Our target is a PqqD family protein from an Acidobacteriota bacterium, and the sequence shown may be just one domain of it.

Target sequence: MLADFTTKEMHSMTNQPSDFSFTVNPEAAVSIHDDGIVILHIDNGSFYTSNCTGARIWRGVERHLPLEAIVEEISCAYKIALTTAREDIVSFLAELERHKLVRREAAL

The binding site is mostly strand: Ala29, Val30, Ser31, His33, Gly36, Ile37, Val38, Leu40, Gly45, Phe47, Thr49 and Ser50. Asp35, Ile42, Asp43 and Asn44 add loop surface. Much of this is nonpolar, with a more polar stretch around His33 and Asp35.

The binder is a nanobody, which makes most of its contacts through three loops, CDR1 to CDR3. Residues are numbered sequentially along each chain.

Starting binder: QVQLQESGGGLVQAGGSLRLSCAASGSTGPIMLMGWYRQAPGKQREFVAISWGDILVYAGSVKGRFTISRDNAKNTVYLQMNSLEPEDTAVYYCNVLIDFRQYWGQGTQVTVSA

Structure prediction before any mutation:
Amino acid sequence: MLADFTTKEMHSMTNQPSDFSFTVNPEAAVSIHDDGIVILHIDNGSFYTSNCTGARIWRGVERHLPLEAIVEEISCAYKIALTTAREDIVSFLAELERHKLVRREAAL
Amino acid sequence: QVQLQESGGGLVQAGGSLRLSCAASGSTGPIMLMGWYRQAPGKQREFVAISWGDILVYAGSVKGRFTISRDNAKNTVYLQMNSLEPEDTAVYYCNVLIDFRQYWGQGTQVTVSA
Repeated sequence: MLADFTTKEMHSMTNQPSDFSFTVNPEAAVSIHDDGIVILHIDNGSFYTSNCTGARIWRGVERHLPLEAIVEEISCAYKIALTTAREDIVSFLAELERHKLVRREAAL
Repeated sequence: QVQLQESGGGLVQAGGSLRLSCAASGSTGPIMLMGWYRQAPGKQREFVAISWGDILVYAGSVKGRFTISRDNAKNTVYLQMNSLEPEDTAVYYCNVLIDFRQYWGQGTQVTVSA
């Protein structure tokens, strides 16, 4: 089961993982539960909920894993195609970035 | 089914006070987060205040005037609104998060006259 998003959107096609990394925003407070995750921005009140998959993605970002490593973990754990996992992970992280819960760091 | 019952809205003069209440019923799961949002005519719904564990978050426009609190025994969240201004006029909506699902009340009207 892939990450559950609170906002539905058309996500960007192809985004090469070696060009980006993500870090958690200090303004993001998180509560990780057995069956999900809640993430709240403590200044603007934006919050997201997701399932165990979203929690696993978030933990990867907290551990400073490269995007491709997170993609591989999710693909293997849930037995889904790498391309599908990447699309869903990128969409999930882009939504979190739009709400300032993570920030993207380019490796230019 | 989860039901939210909001109350406490009404008409008040500028400088006055109101206390909103929202009681959640129909669920046996713990309430993870409770909050208040508002929507003025012709505007988008905006965040007012959130109570999440020990964390309290307020919109900048209401800090110092509004206080969110909870009574966990009654599954009820309150919004104490002091020093009300005409710009606070809106429908106020209760929002709760239970088992990672959001629930919304029907709203209560707050009108602040000059």

Every structure and every verdict below is computed by a model that scores predicted interfaces; nothing has been measured. Each design is compared with the incumbent, the best binder so far. Try to answer each question before reading on.

## Design 1: positions 55, 57 and 100

Is binding better after I55F + V57Y in CDR2 and F100N in CDR3, or not?

Prediction: Not better. It's far worse, and the incumbent stays. In the starting binder, Phe100 lies against His33, Asp35, Gly36, Ile37, Val38 and Thr49, while Val57 covers Ile42 and Ile55 grazes its surroundings. With all three replaced, the model can't place the complex confidently. One likely factor is that Asn100 is too small and polar to replace a broad aromatic contact.

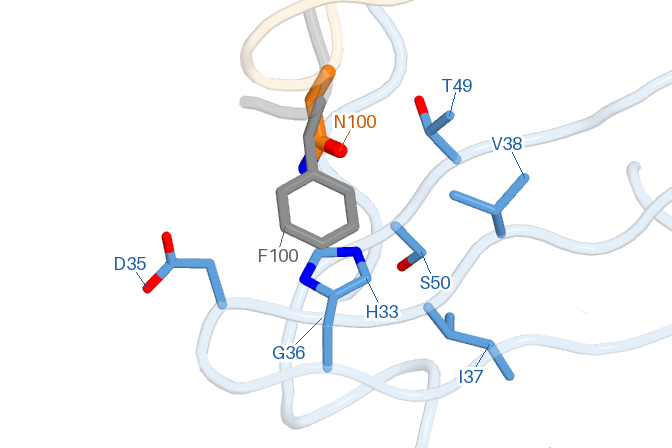
F100N near target residues His33, Asp35, Gly36, Ile37, Val38, Thr49 and Ser50, with the old side chain gray, the new one orange and the target blue. Each close-up shows one of several predicted models, with close polar atoms joined by dashes; some don't hold up in repeat predictions, and the text doesn't count them.

## Design 2: positions 28, 52 and 101

Before I put T28D (CDR1) + W52M (CDR2) + R101V (CDR3) on the order sheet, tell me: do they hurt binding to the target?

Prediction: No, they actually help, and this design becomes the incumbent. Met52 keeps all of Trp52's neighbors: Ala29, Val30, Ser31, Val38 and Leu40. Positions 28 and 101 have no lasting contact before or after. Elsewhere, the binder's Tyr37 side chain gains a hydrogen bond to the backbone of Gly45. Flexible, nonpolar Met may simply settle well here, but the three substitutions arrive together.

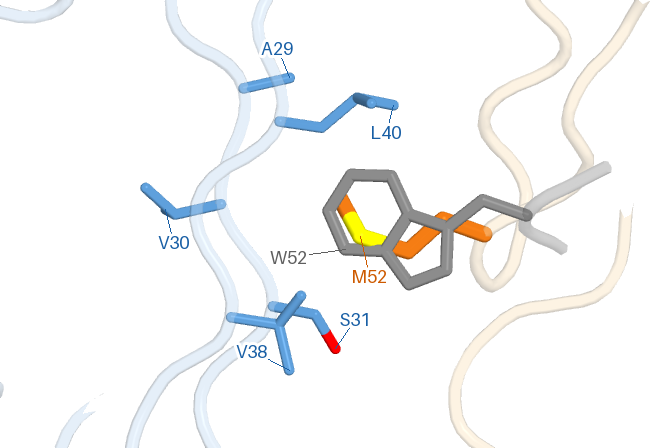
W52M beside target residues Ala29, Val30, Ser31, Val38 and Leu40.

## Design 3: positions 33, 50 and 55

Hypothetically, would L33R (CDR1) + I50P + I55F (both CDR2) make this binder worse at binding the target or better?

Prediction: Far worse; the incumbent stays. Leu33 sits against the target's Phe47, Ile50 against Leu40 and Gly45, and Ile55 lightly against Ala29 and Val30. After the swap, no trustworthy arrangement emerges. Putting a charged Arg where Leu met an aromatic ring is a plausible part of the problem.

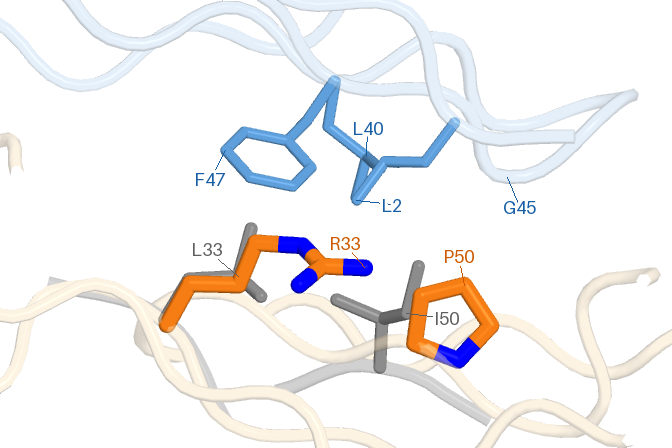
L33R and I50P near target residues Leu2, Leu40, Gly45 and Phe47.

## Design 4: positions 30, 54 and 55

Do P30I (CDR1) + D54G + I55T (both CDR2) strengthen or weaken the complex with the target?

Prediction: They do neither; binding is about the same, so the incumbent stays. Ile30 makes a new, light contact with His33. Thr55 still touches Ala29 but leaves Val30, and position 54 faces no target residue either way. Leu97 also gives up Thr49. These are edge contacts, which may be why little changes.

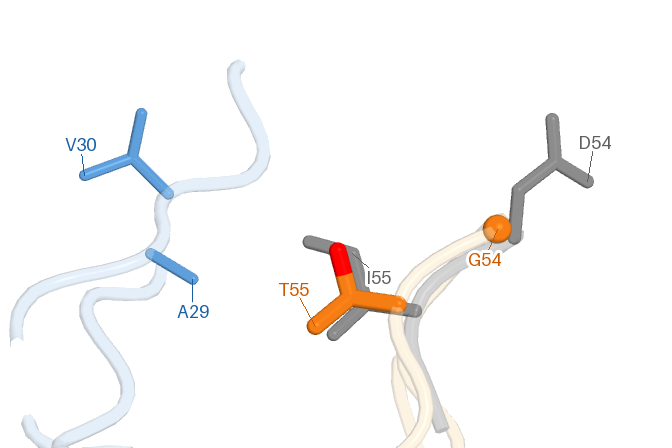
I55T and D54G near target residues Ala29 and Val30.

## Design 5: positions 32, 33 and 55

Is binding better after M32L + L33G in CDR1 and I55R in CDR2, or not?

Prediction: Not better. It's worse, and the incumbent stays. Leu32 keeps His33 but loses Val38, and Gly33 loses the target's Phe47 altogether. Arg55 does gain firmer contact with Ala29 and a side-chain hydrogen bond to the backbone of Val30. That new bond doesn't rescue the design, perhaps because Gly has no side chain to cover Phe47.

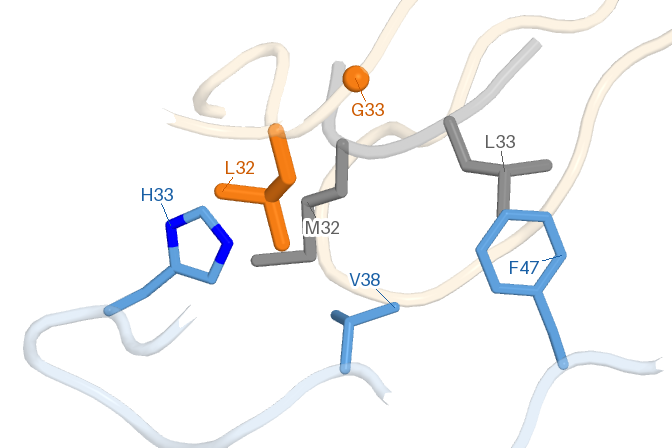
M32L and L33G near target residues His33, Val38 and Phe47.

## Design 6: positions 32, 95 and 100

Suppose M32Q (CDR1) + N95W + F100M (both CDR3) are next to be ordered: do they hurt binding?

Prediction: Yes, binding suffers, and the incumbent stays. Gln32 still reaches His33 and Val38, and Trp95 covers the target's Phe47 more fully than Asn95 did. Met100, however, leaves His33 and Asp35, and the Tyr37 hydrogen bond to Gly45 disappears. Losing the aromatic ring at 100 may outweigh the gain at 95.

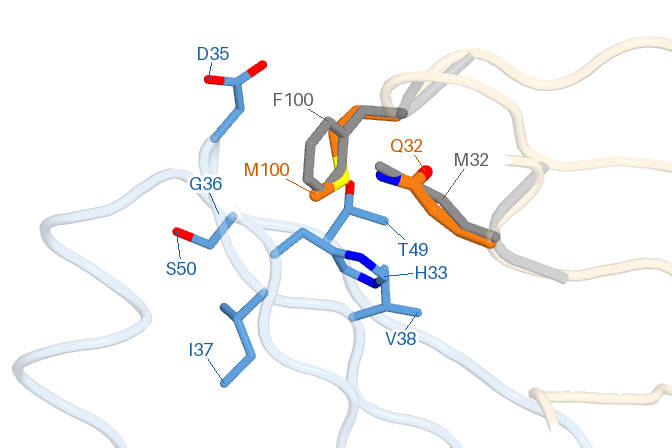
F100M and M32Q near target residues His33, Asp35, Gly36, Ile37, Val38, Thr49 and Ser50.

## Design 7: positions 52, 54 and 101

Imagine M52F + D54E in CDR2 and V101R in CDR3. Would this binder become better or worse at binding the target?

Prediction: Neither; it's about the same, and the incumbent stays. Phe52 touches the same five residues as Met52, while 54 and 101 remain out of contact. Two nonpolar side chains seem interchangeable at 52. Since V101R restores the starting residue without visible cost, R101V probably isn't essential to the gain in Design 2.

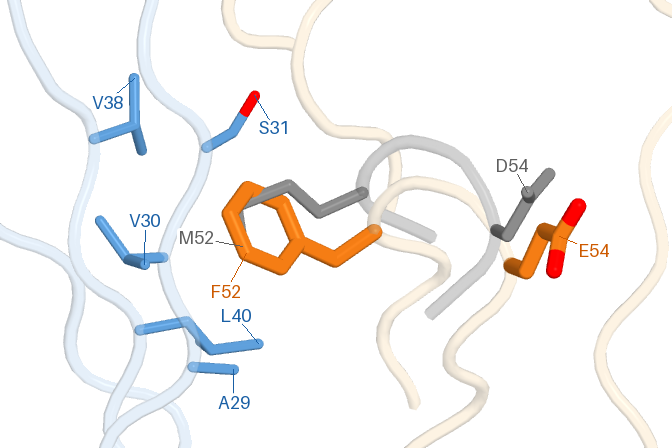
M52F and D54E near target residues Ala29, Val30, Ser31, Val38 and Leu40.

## Design 8: positions 32, 33 and 55

Do M32F + L33V (CDR1) and I55A (CDR2) strengthen or weaken the complex?

Prediction: They weaken it, so the incumbent stays. Phe32 still meets His33 and Val38, and Val33 still meets the target's Phe47. Ala55 loses its light touch on Ala29 and Val30, while Val57 gains Leu40. The contacts don't really explain the drop.

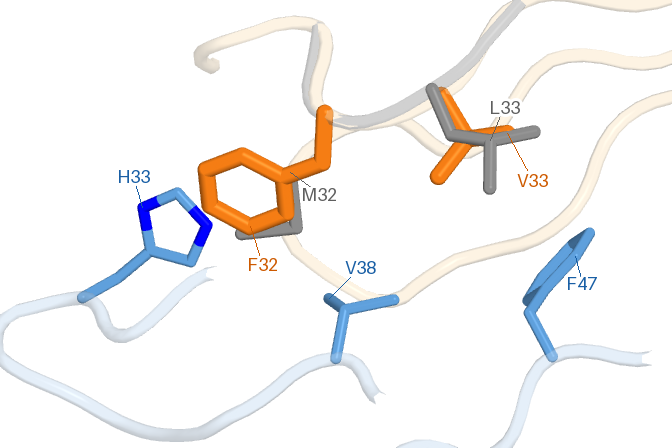
M32F and L33V near target residues His33, Val38 and Phe47.

## Design 9: positions 28, 52 and 55

Is binding better after D28T in CDR1 and M52F + I55V in CDR2, or not?

Prediction: Not better; essentially unchanged, and the incumbent stays. Phe52 again matches Met52's contacts. Val55 trades a light touch on Val30 for one on Ile42, and position 28 stays clear of the target. All the contacting replacements are nonpolar, which likely suits this surface.

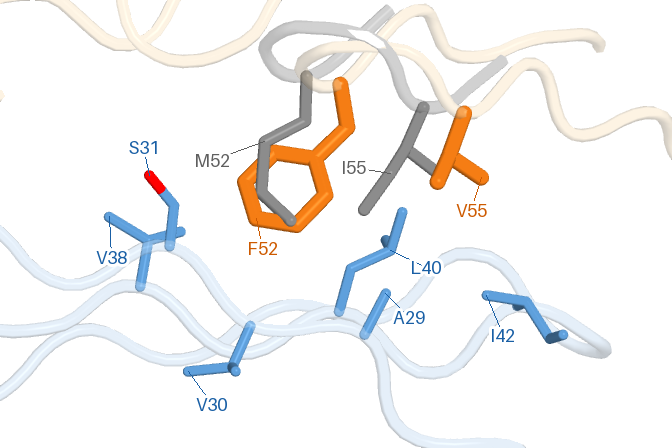
M52F and I55V near target residues Ala29, Val30, Ser31, Val38, Leu40 and Ile42.

## Design 10: positions 30, 55 and 57

Before P30I (CDR1) + I55T + V57A (both CDR2) go on the order sheet: do they hurt binding?

Prediction: No, they help, and this design becomes the new incumbent. Ile30 lightly touches His33, Thr55 settles on Ala29, and the smaller Ala57 still covers Ile42, though Leu97 leaves Thr49. Design 4 shared P30I and I55T without improving, which points toward V57A. It isn't proof, because Design 4 also carried D54G.

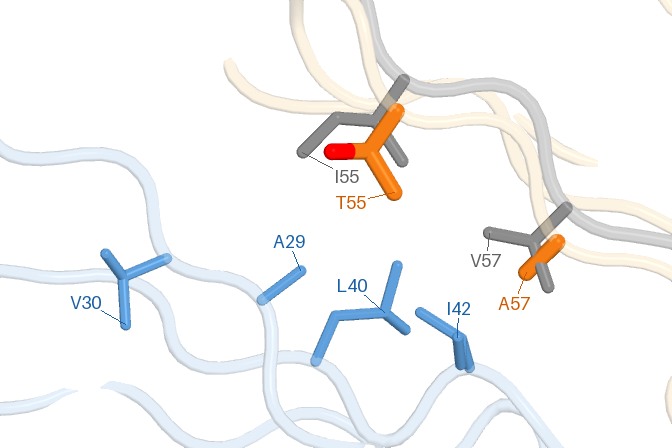
V57A and I55T near target residues Ala29, Val30, Leu40 and Ile42.

## Design 11: positions 33, 57 and 97

Hypothetically, would L33A (CDR1) + A57S (CDR2) + L97Y (CDR3) make this binder better or worse?

Prediction: Far worse; the incumbent stays. Ala33 no longer reaches the target's Phe47, and Ser57 only grazes Ile42 and Ala29. Tyr97 swaps Val38 for Leu40, and the whole binder shifts, costing Tyr37 its hydrogen bond to Gly45. Ala33 is probably too short for its job.

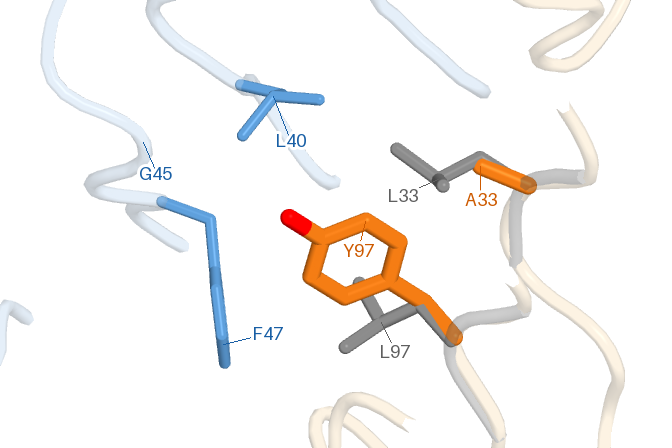
L97Y and L33A near target residues Leu40, Gly45 and Phe47, with the old binder laid onto the new pose.

## Design 12: positions 52, 57 and 58

Do M52R + A57N + Y58F, all in CDR2, strengthen or weaken the complex?

Prediction: They weaken it greatly, and the incumbent stays. Arg52 gains a hydrogen bond to Ser31 and keeps Leu40, but gives up Ala29, Val30 and Val38. Asn57 holds Ile42, and Phe58 drops a light touch on Asp43. A charged side chain probably suits the nonpolar patch under 52 poorly.

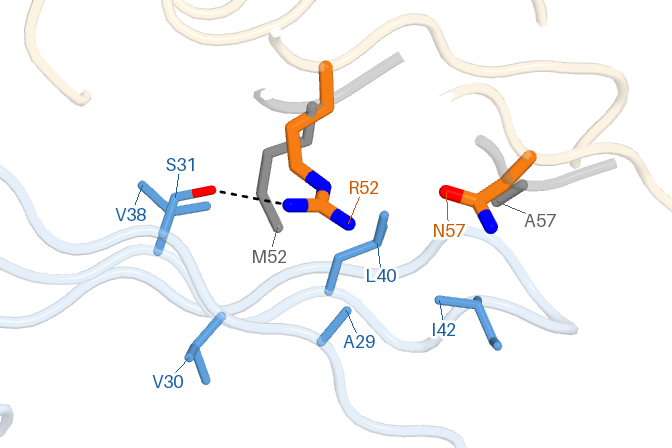
M52R and A57N near target residues Ala29, Val30, Ser31, Val38, Leu40 and Ile42.

## Design 13: positions 32, 33 and 57

Is binding better after M32L + L33G in CDR1 and A57V in CDR2, or not?

Prediction: Not better. It's far worse, and the incumbent stays. Leu32 loses Val38 and Gly33 loses the target's Phe47, as in Design 5. Val57 adds Ala29 to Ile42, yet Ile50 leaves Leu40. The missing side chain at 33 is again a likely contributor.

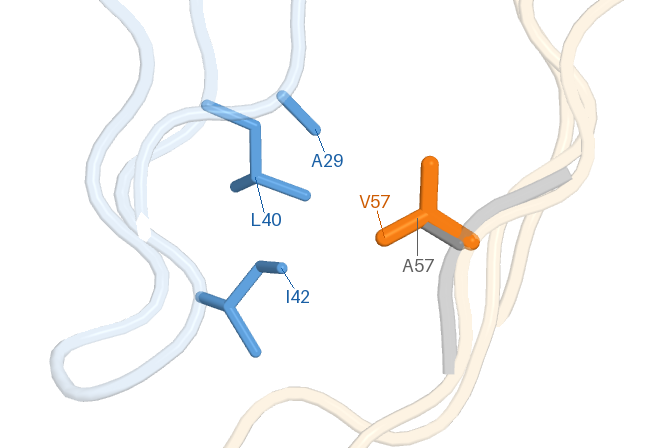
A57V near target residues Ala29, Leu40 and Ile42, with the old binder laid onto the new pose.

## Design 14: positions 33, 97 and 100

Here come L33N (CDR1) + L97I + F100Y (both CDR3). Do they hurt binding to the target?

Prediction: Yes, severely, and the incumbent stays. Tyr100 gains hydrogen bonds to Asp35 and the backbone of Gly36 but leaves His33. Ile97 keeps Val38 and Phe47, whereas Asn33 loses Phe47, and the binder shifts. Polar Asn is probably a poor partner for that aromatic ring.

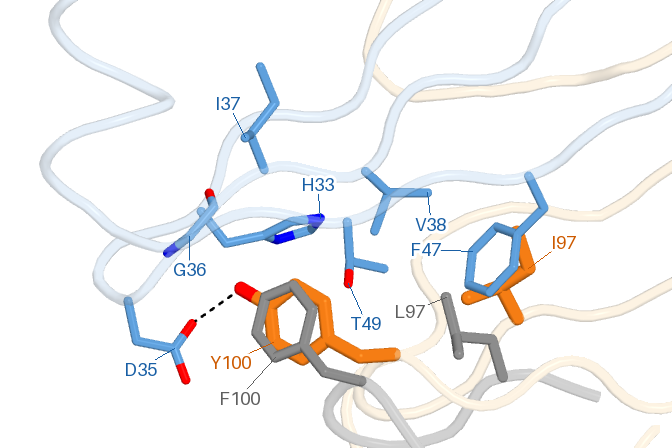
F100Y and L97I near target residues His33, Asp35, Gly36, Ile37, Val38, Phe47 and Thr49.

## Design 15: positions 52, 57 and 100

Would M52N + A57S (CDR2) and F100W (CDR3) make this binder better or worse at binding the target?

Prediction: Far worse; the incumbent stays. Trp100 keeps every Phe100 contact and adds a hydrogen bond to Asp35, and Ser57 gains one to the backbone of Ile42. Asn52, though, merely brushes Val30 and Ser31. Short, polar Asn probably leaves the nonpolar patch poorly covered.

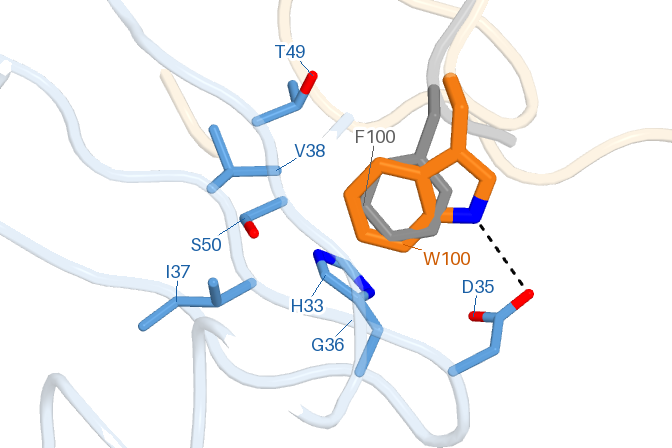
F100W near target residues His33, Asp35, Gly36, Ile37, Val38, Thr49 and Ser50.

## Design 16: positions 57, 95 and 102

Do A57L (CDR2) + N95S + Q102G (both CDR3) strengthen or weaken the complex?

Prediction: They weaken it greatly, so the incumbent stays. Leu57 adds Leu40 to Ile42, but Thr55 leaves Ala29. Ser95 and Gly102 both lose the target's Phe47. Gly102 has no side chain to offer that ring, which may contribute.

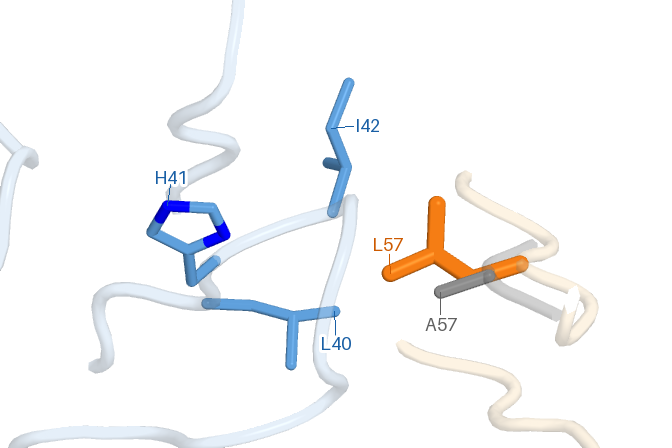
A57L near target residues Leu40, His41 and Ile42.

## What this target wants from a binder

The overall best is Design 10, predicted to bind far better than the starting binder. It carries T28D, P30I, W52M, I55T, V57A and R101V.

Final binder: QVQLQESGGGLVQAGGSLRLSCAASGSDGIIMLMGWYRQAPGKQREFVAISMGDTLAYAGSVKGRFTISRDNAKNTVYLQMNSLEPEDTAVYYCNVLIDFVQYWGQGTQVTVSA

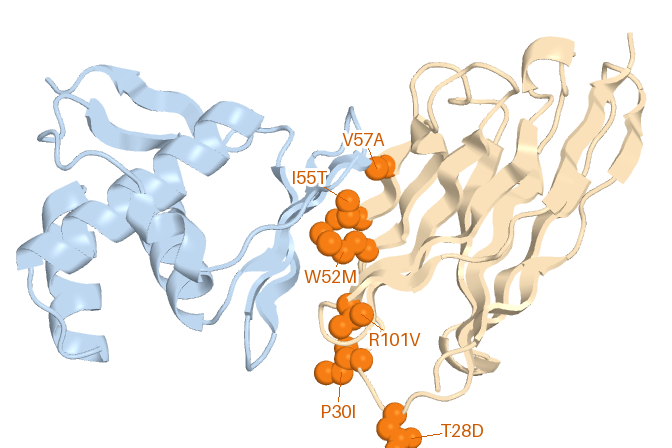
The whole final complex, with the target pale blue, the binder pale orange and the side chains that differ from the start shown as orange spheres.

The predictions favor a nonpolar side chain at 52, over Ala29, Val30, Val38 and Leu40: Met and Phe perform alike, while designs with Arg or Asn fall far behind. They also favor keeping Leu33 against the target's Phe47, since every design replacing it does worse, even with Val.

Phe100 is the safest choice for the stretch from His33 to Thr49. Asn, Met, Tyr and Trp all appear in weaker designs, though always with other substitutions. At 57, small, nonpolar Ala looks best over Ile42; Ser, Asn, Val and Leu accompany large losses from the final incumbent, but none is tested alone. Position 55 is more forgiving, accepting Ile, Val or Thr.

Keeping Met32, Ile50, Leu97 and Gln102 is also favored, with less certainty. The broader caution is that an added hydrogen bond doesn't make up for lost nonpolar coverage in these predictions: the designs that gain one at 52, 55 or 100 while losing coverage elsewhere all fare worse.